# Antibody mutations at the interface with ribosomal protein bS18

The target is the bacterial small ribosomal subunit protein bS18.

Target sequence, whose residues carry no chain prefix below: MQKKRKPRKLPPVKTNDPFVKAGTQPTYKQPEELAPYLSDRGKIMPKSRTGLTAKTQRRLAREVKRARHLALLPFVSGQR

Starting antibody Fv, with heavy (HC) and light (LC) chains each numbered sequentially: VH: EVKLEESGGGLVQPGGSMKLSCVASGITFGLYAMSWVRQSPEKGLEWVAEIGKESTGGATHYAASVKGRFTISRDDSKSSVYLQMNNLRPEDTGIYYCTTGNRVLRALHYWGQGTSLTVSS VL: DIVLTQSPASLAVSLGQRATISCRASESLIKKGITLLNWFQQRPGQPPKLLIYAAAHLYSGVPARFSGSGSGTDFSLNIHPMEEDDTAMYFCQQSSDYPFTFGGGTKLEIK

Here is the predicted structure of the unmutated complex.
């Protein structure tokens, strides 16, 4: 019998928005700044996991989609 | 500003044990995979271990040279990553850095200043 | 394990000229359409610092005189114009497959 567990549901992280603190916004031109907010499969993580403000979270989603279209970030993978 | 601070290094005899710690500040720690990389004059830079995000199960990976002797772990409530090192050998001597990464772009973004480990009689 | 071979081991370059450092991988570093080759700079007494990721993408805050190129197995780091502050060790590193591996390093200095 295999012993496999799904990841535990984690409590929401505290708000910590480095874009607001720096006076910047997420941009597709800096994919390394977007990547931490993606899951291992490349899905955009929910706001409860990212700790971003609502405004930054919406901007992140748009810029990640642009980065995927421009082949700067991978599309979501269902494989593995 | 992001800071990673390693601690726990020192002098230890062959066959001994040591635990390294790394505390992160200025980031949302749960967003990052964490790695240990060591450096010695003889072998240069050598990746040692990685632990994934807790939210995705915290999968671990090890270099063949340390597998079975070293254990990477994390405590996100303390923004910390650890490396338990058992059955130490002289070739484990070096400076140990903790680093951040992610599985999407797999780049090692932030680095600590390192902590020195010497394994010698 | 993927072996990364850097050349040259040591390089001296005059101020303002071009420095080129090569890295060859024992197998392709392309995974899911991303080329997983990184470049690091290490000045004496400091930890490595990320310069380039995904073979050619400049890391935030790194001067534009650094550039990366290559595909598959053959990669280059270029520095132009060479400045005094660029005296350092340079390492390539692959993250396409475990264990992640580093090149042996190239010492770059002013001629």
């Amino acid at each position: 019998m295999q012993k496999k567990r799904k990841p535990r549901k984690l409590p929401p992280v505290k708000t910590n928005d480095p874009f607001v603190k720096a006076g910047t916004q997420p941009t597709y031109k800096q994919p390394e700044e977007l990547a931490p907010y993606l899951s291992d499969r490349g899905k955009i993580m929910p706001k409860s996991r990212t700790g971003l403000t609502a405004k930054t979270q919406r901007r992140l989603a748009r810029e990640v989609k642009r980065a995927r279209h421009l082949a700067l970030l991978p599309f979501v993978s269902g494989q593995r | 500003e992001v800071k990673l601070e390693e601690s726990g290094g020192g002098l230890v005899q062959p066959g001994g044990s040591m635990k390294l710690s790394c505390v992160a500040s200025g980031i949302t720690f749960g967003l990052y995979a964490m790695s240990w990389v060591r450096q010695s004059p003889e072998k240069g830079l050598e990746w040692v271990a990685e632990i994934g995000k807790e939210s995705t199960g915290g999968a671990t990976h090890y270099a063949a040279s340390v597998k079975g002797r070293f254990t990477i772990s994390r405590d996100d409530s303390k923004s910390s990553v650890y490396l338990q090192m058992n059955n130490l050998r002289p070739e484990d001597t070096g400076i140990y850095y903790c680093t951040t990464g992610n599985r999407v772009l797999r780049a090692l973004h932030y680095w600590g200043q390192g902590t020195s480990l010497t394994v010698s009689s | 394990d993927i072996v990364l071979t850097q050349s040259p081991a040591s390089l001296a370059v005059s101020l303002g000229q071009r420095a080129t450092i090569s890295c060859r991988a024992s197998e392709s570093l392309i995974k899911k359409g991303i080329t997983l080759l990184n470049w690091f700079q290490q000045r004496p007494g400091q930890p490595p610092k990320l310069l380039i990721y995904a073979a050619a993408h400049l890391y935030s805050g790194v001067p534009a005189r650094f550039s990366g190129s290559g595909s598959g197995t053959d990669f280059s780091l270029n520095i132009h114009p060479m400045e005094e502050d660029d005296t350092a060790m340079y390492f390539c590193q692959q993250s396409s497959d475990y264990p992640f591996t580093f090149g042996g390093g190239t010492k770059l200095e002013i001629k």

Every structure and binding outcome here comes from computation, not from experiment.

## The P74 loop and the heavy-chain contacts

Candidate 1 makes LC K32→R and LC I34→F in CDR-L1, and predicted binding is stronger. The arginine hydrogen-bonds to S77, which the lysine only grazes. Where the isoleucine meets just P74, the phenylalanine covers A71, L72, L73 and P74. A broad ring plausibly suits this nonpolar loop, although either mutation may contribute. This design becomes the current lead.

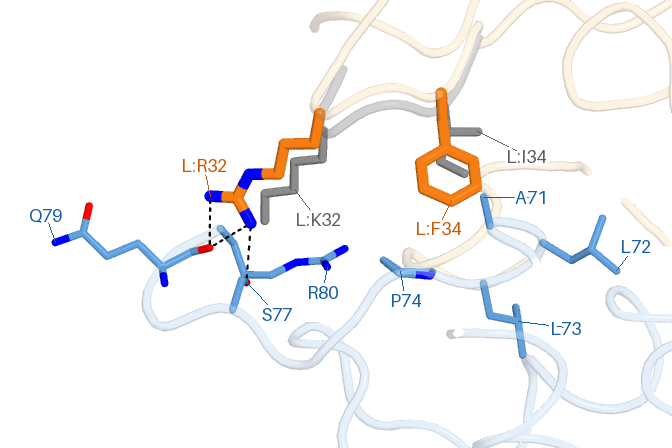
LC I34→F and LC K32→R beside A71–P74 and S77, with old side chains gray, new ones orange and target residues blue. These views use one predicted model apiece and draw its polar contacts as dashes; the text goes by what most predictions agree on, which may be fewer bonds.

Candidate 2 introduces HC E54→L, HC G57→D and HC G58→F in CDR-H2, leaving predicted affinity about the same. The leucine stays against L10 but gives up the salt bridge to R8, which the new aspartate takes over. The phenylalanine finds no lasting partner. Relocating the charge may be an even trade, and the lead is unchanged.

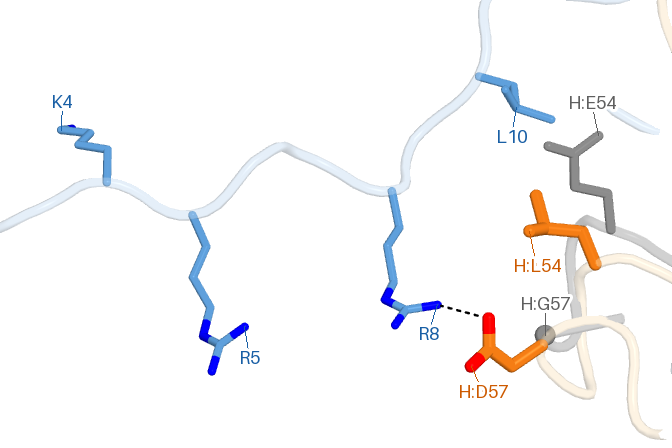
HC E54→L and HC G57→D with K4, R5, R8 and L10.

With HC N102→R and HC L105→V in CDR-H3, candidate 3 has much lower predicted affinity. The asparagine rests on A35, whereas the arginine merely brushes E32. The leucine lies against P31, E32, A35 and L73, but the shorter valine holds none of them. The antibody also shifts, suggesting that this loop helps to seat it.

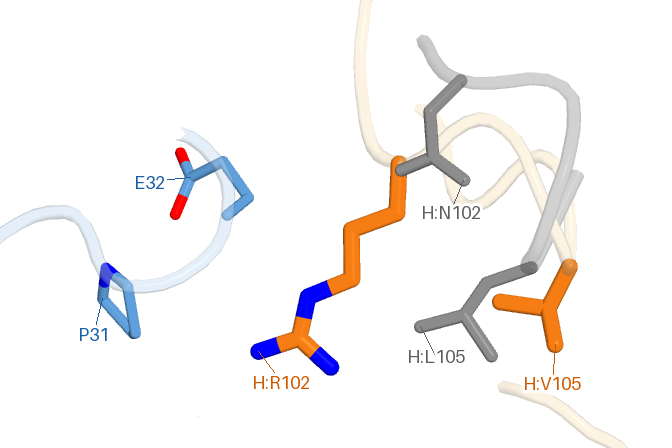
HC L105→V and HC N102→R near P31 and E32, with the old binder overlaid on the new pose.

## Around target D40

Candidate 4 pairs HC T56→S in CDR-H2 with LC Y59→F in CDR-L2, and the modelled interaction gets stronger. The threonine's hydrogen bond to D40 gives way to one from serine to the D40 backbone, and HC K53 now engages D40 too. The light-chain ring stays against E32 without its hydroxyl. The smaller serine may let its loop settle better, but neither mutation is tested alone. Both are carried forward.

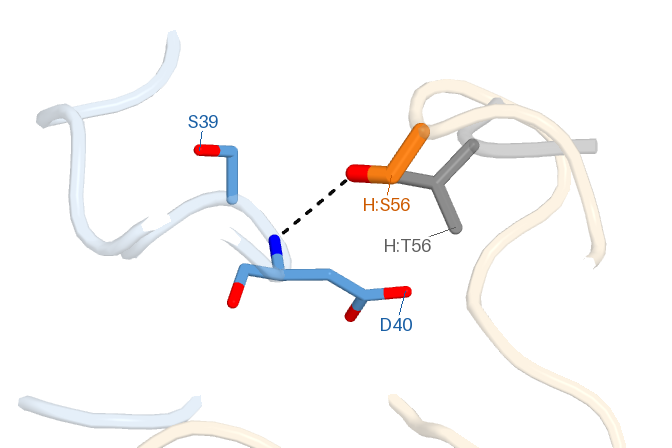
HC T56→S beside S39 and D40.

Predicted affinity decreases in candidate 5, which carries HC T28→A in CDR-H1 and HC A59→Y in CDR-H2. Alanine cannot keep the threonine's hydrogen bond to N16. The tyrosine only skims D40, while HC K53 loses its hold on that residue. The added bulk seems a poor return for these losses.

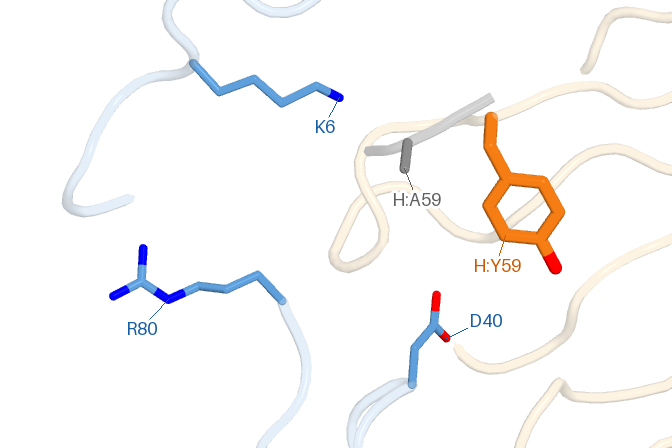
HC A59→Y with K6, D40 and R80.

Candidate 6 places HC K53→W and HC S56→Y in CDR-H2, with a strongly negative predicted effect. The lysine donates hydrogen bonds to the backbone of P36 and L38, whereas tryptophan retains only the contact with M45. The tyrosine loses the serine's grip on D40. Large rings appear ill suited to this stretch of target backbone.

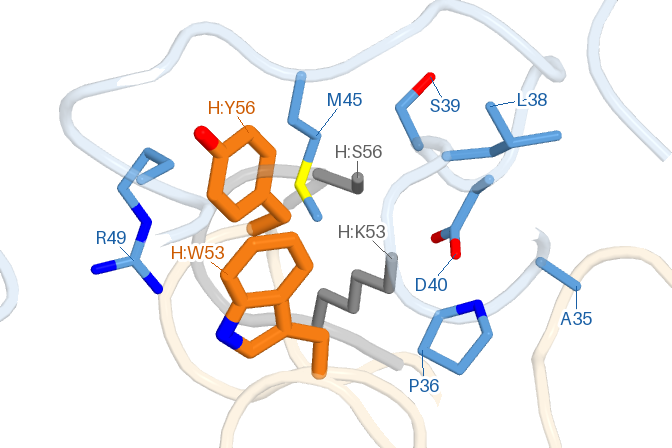
HC K53→W and HC S56→Y near P36, L38, D40 and M45.

Candidate 7 combines HC S56→W with the framework mutation LC Y53→R, and predicted binding is far weaker. Tryptophan leans on S39 instead of bonding to D40. Arginine forms a salt bridge with E32, but replaces a tyrosine that lies against that residue and bonds to its side chain and backbone. Matching the charge may not make up for that close fit.

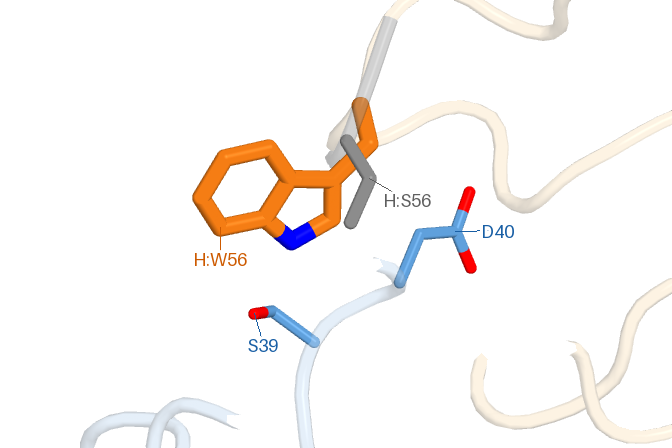
HC S56→W beside S39 and D40.

For candidate 8, HC S56→A and HC R103→H lower predicted affinity. Alanine still touches D40 but has no hydroxyl to bond to its backbone. In CDR-H3, histidine offers D40 a hydrogen bond in place of the arginine's salt bridge. Either change could loosen the polar network around this aspartate.

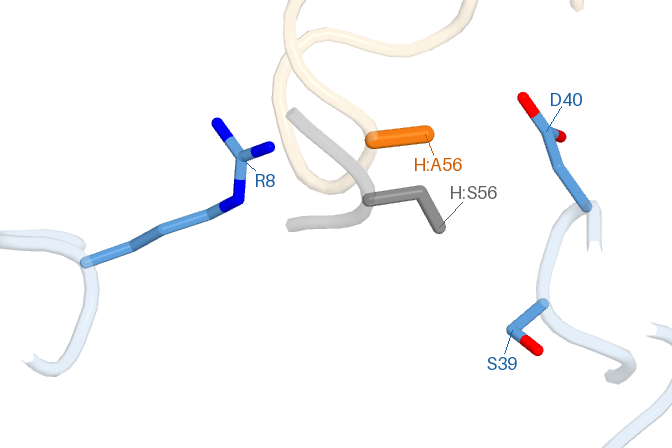
HC S56→A with R8, S39 and D40.

## The E32 helix and its neighbouring loops

Candidate 9 brings together HC G52→R, HC H109→Y and LC H57→R, and predicted affinity increases. In CDR-H3, where histidine hardly reaches E32, tyrosine bonds to its backbone and lies against E32 and P36. In CDR-L2, LC R57 keeps the contact with P31 and adds a hydrogen bond to the K29 backbone. HC R52 in CDR-H2, like the glycine, only grazes D40. Longer reach around the helix is a likely explanation, though no mutation is isolated. All three enter the current lead.

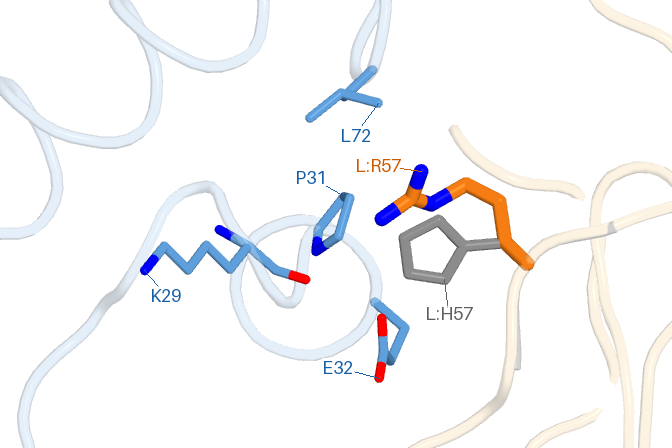
LC H57→R with K29, P31, E32 and L72.

The modelled interaction gets weaker with candidate 10: HC L105→V, HC Y109→R and LC F34→H. Valine keeps A35 but loses E32 and L73. Arginine exchanges the tyrosine's contacts for a salt bridge to E33, and histidine only brushes the patch that phenylalanine covers. The lost nonpolar contact probably outweighs the new charge pair.

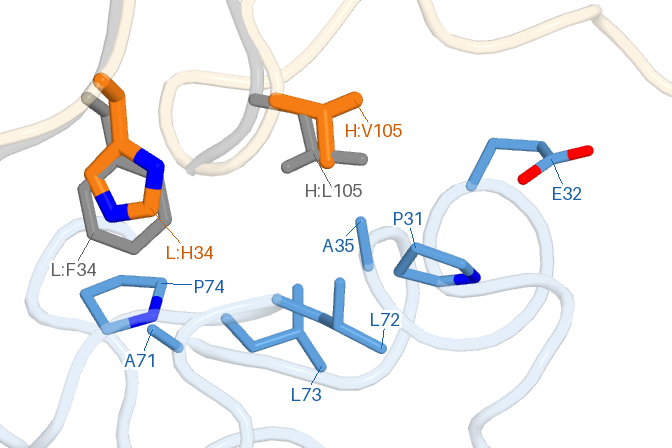
HC L105→V and LC F34→H near P31, E32, A35 and A71–P74.

Candidate 11 makes HC Y32→I, HC R103→K and HC L105→I, and the predicted effect is negative. In CDR-H1, isoleucine loses the tyrosine's contact with P36. Lysine stays against D40, but HC I105 retains only A35. Leucine and isoleucine are the same size, so shape seems to govern the reach to E32 and L73.

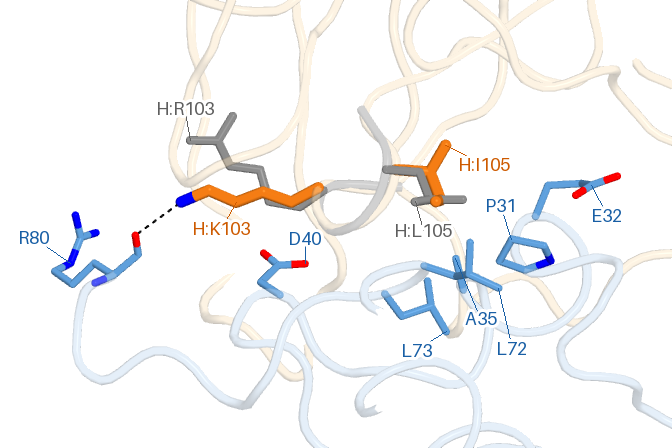
HC L105→I and HC R103→K with E32, A35, D40 and L73.

HC K53→E and LC Y53→N give candidate 12 far lower predicted affinity. Glutamate cannot donate the lysine's hydrogen bonds to the backbone of P36 and L38, and asparagine appears too short to replace the tyrosine at E32. Neither keeps a stable contact. New salt bridges from HC R52 and HC R103 to D40 do not compensate.

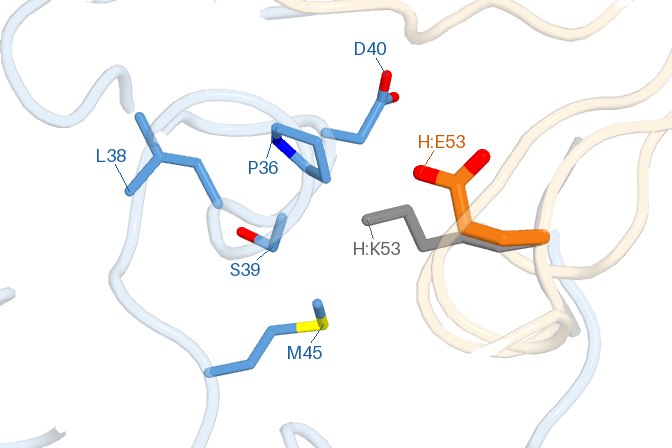
HC K53→E near P36, L38, D40 and M45.

In candidate 13, HC R52→Y accompanies LC F34→H, and predicted binding is weaker. The tyrosine sits more fully against D40 than the arginine does, but the histidine holds only P74 of the A71–P74 patch. As in candidate 10, a smaller, more polar ring seems a poorer cover for this surface.

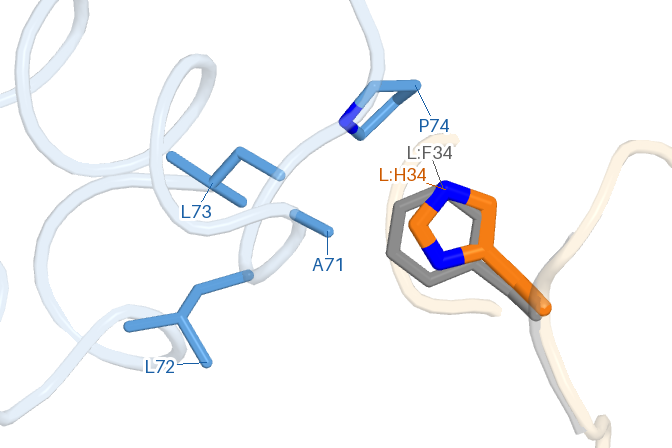
LC F34→H beside A71, L72, L73 and P74.

Candidate 14 carries HC L31→E, HC Y32→M and LC R57→Y, and predicted affinity decreases sharply. In the lead, the CDR-H1 pair covers P36 and Y37, while LC R57 meets K29 and P31. The mutant cannot be placed reliably on the target, so its contacts are unknown. A charge beside P36 and Y37 may be costly, but that is conjecture.

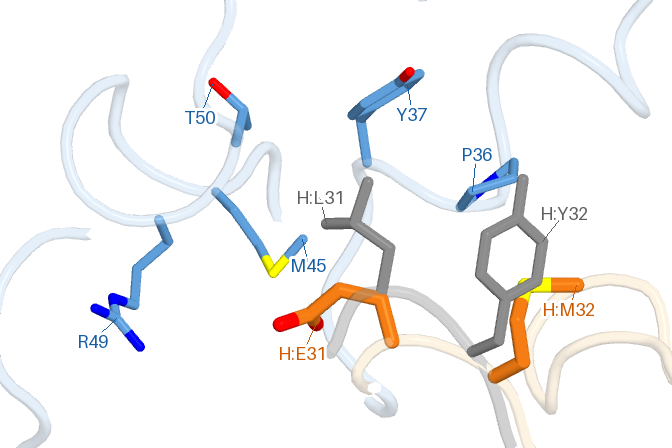
HC L31→E and HC Y32→M with P36, Y37 and M45.

Candidate 15, with HC Y109→F, LC R32→T and LC Y53→N, has lower predicted affinity. Phenylalanine remains against E32 but loses the backbone hydrogen bond and the P36 contact. Threonine gives up the arginine's contact with Q79, and asparagine again fails to engage E32. The losses suggest that the tyrosines' hydrogen bonds around E32 matter.

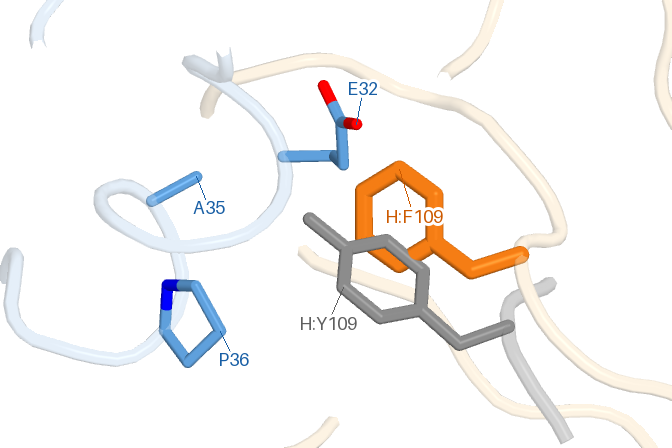
HC Y109→F beside E32, A35 and P36.

## CDR-H2 and the P36–D40 loop

Candidate 16 combines HC K53→R, HC E54→L and HC Y109→F, and the modelled interaction weakens. Arginine preserves the lysine's bonds to P36 and L38 and adds a salt bridge to D40. However, leucine touches L10 less than glutamate does, and phenylalanine again loses P36 and the bond to the E32 backbone. These losses may outweigh the salt bridge.

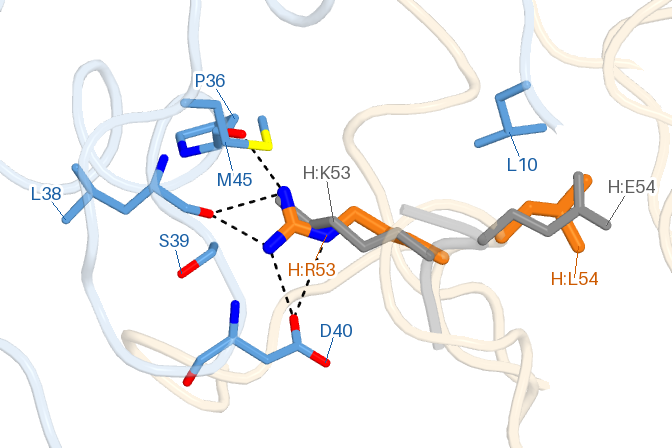
HC K53→R and HC E54→L with L10, P36, L38 and D40.

The predicted effect of HC K53→R, HC S55→T and HC S56→V in candidate 17 is negative. Arginine again pairs with D40, and threonine, like the serine it replaces, only skims the target. Valine has no hydroxyl for the D40 backbone and scarcely meets that residue. This is a plausible cause, although a cost from the arginine cannot be excluded.

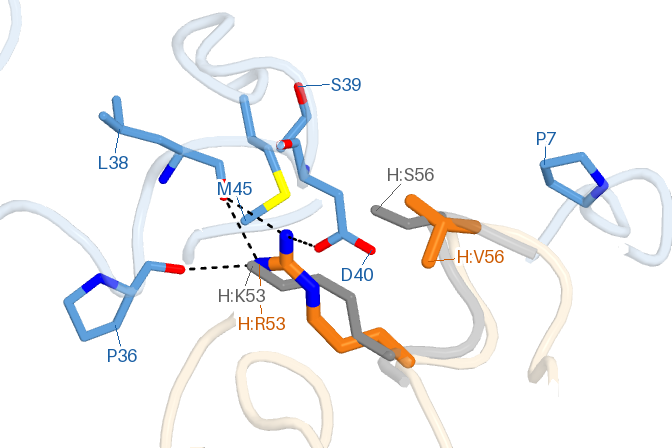
HC K53→R and HC S56→V near P36, L38, S39, D40 and M45.

Candidate 18 makes HC S56→H and HC R103→K, and predicted binding is weaker. Histidine keeps the bond to the D40 backbone and adds contact with S39, while lysine rests on D40 as arginine does. The contacts do not explain this result.

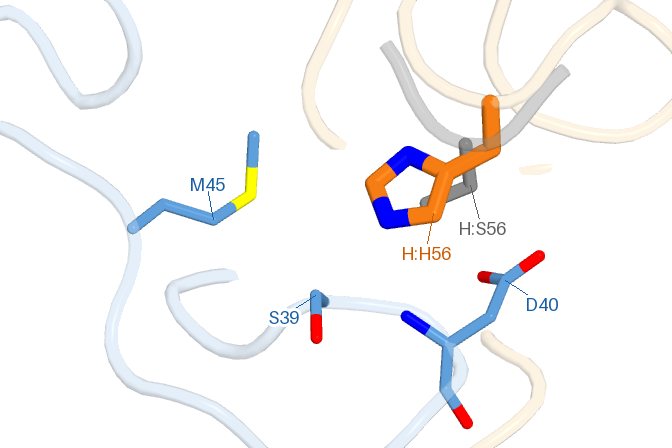
HC S56→H with S39, D40 and M45.

## The whole interface

The best design is candidate 9, with a confidently modelled interface and much stronger predicted binding than the starting antibody. It carries HC G52→R, HC T56→S, HC H109→Y, LC K32→R, LC I34→F, LC H57→R and LC Y59→F.

Its sequence is: VH: EVKLEESGGGLVQPGGSMKLSCVASGITFGLYAMSWVRQSPEKGLEWVAEIRKESSGGATHYAASVKGRFTISRDDSKSSVYLQMNNLRPEDTGIYYCTTGNRVLRALYYWGQGTSLTVSS VL: DIVLTQSPASLAVSLGQRATISCRASESLIKRGFTLLNWFQQRPGQPPKLLIYAAARLFSGVPARFSGSGSGTDFSLNIHPMEEDDTAMYFCQQSSDYPFTFGGGTKLEIK

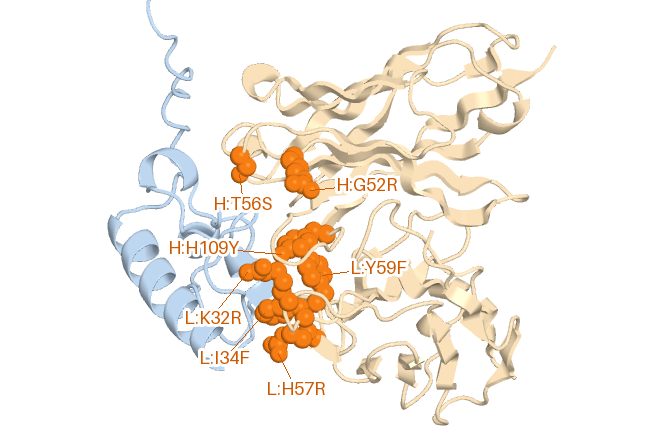
The final complex, with the target pale blue, the binder pale orange and side chains that differ from the start as orange spheres.

Because every candidate changes several residues, preferences at single positions remain inferences. Around the E32 helix, the predictions favor tyrosines at LC 53 and HC 109, which combine ring contact with hydrogen bonding, and a long donor such as LC R57 for the K29 backbone. For the nonpolar surface, they favor leucine at HC 105, reaching from A35 to L73, and phenylalanine at LC 34 across A71–P74.

Along the P36–D40 loop, they favor HC L31 and HC Y32 over P36, with lysine at HC 53 and a small serine at HC 56 bonding to the target backbone. They also favor keeping HC R103 beside D40 and the HC T28 hydroxyl for N16.

The predictions disfavor bulky rings at HC 53 and HC 56, an acid at HC 53, β-branched residues at HC 105 and histidine at LC 34. They also weigh against giving up close packing or backbone hydrogen bonds to gain a salt bridge.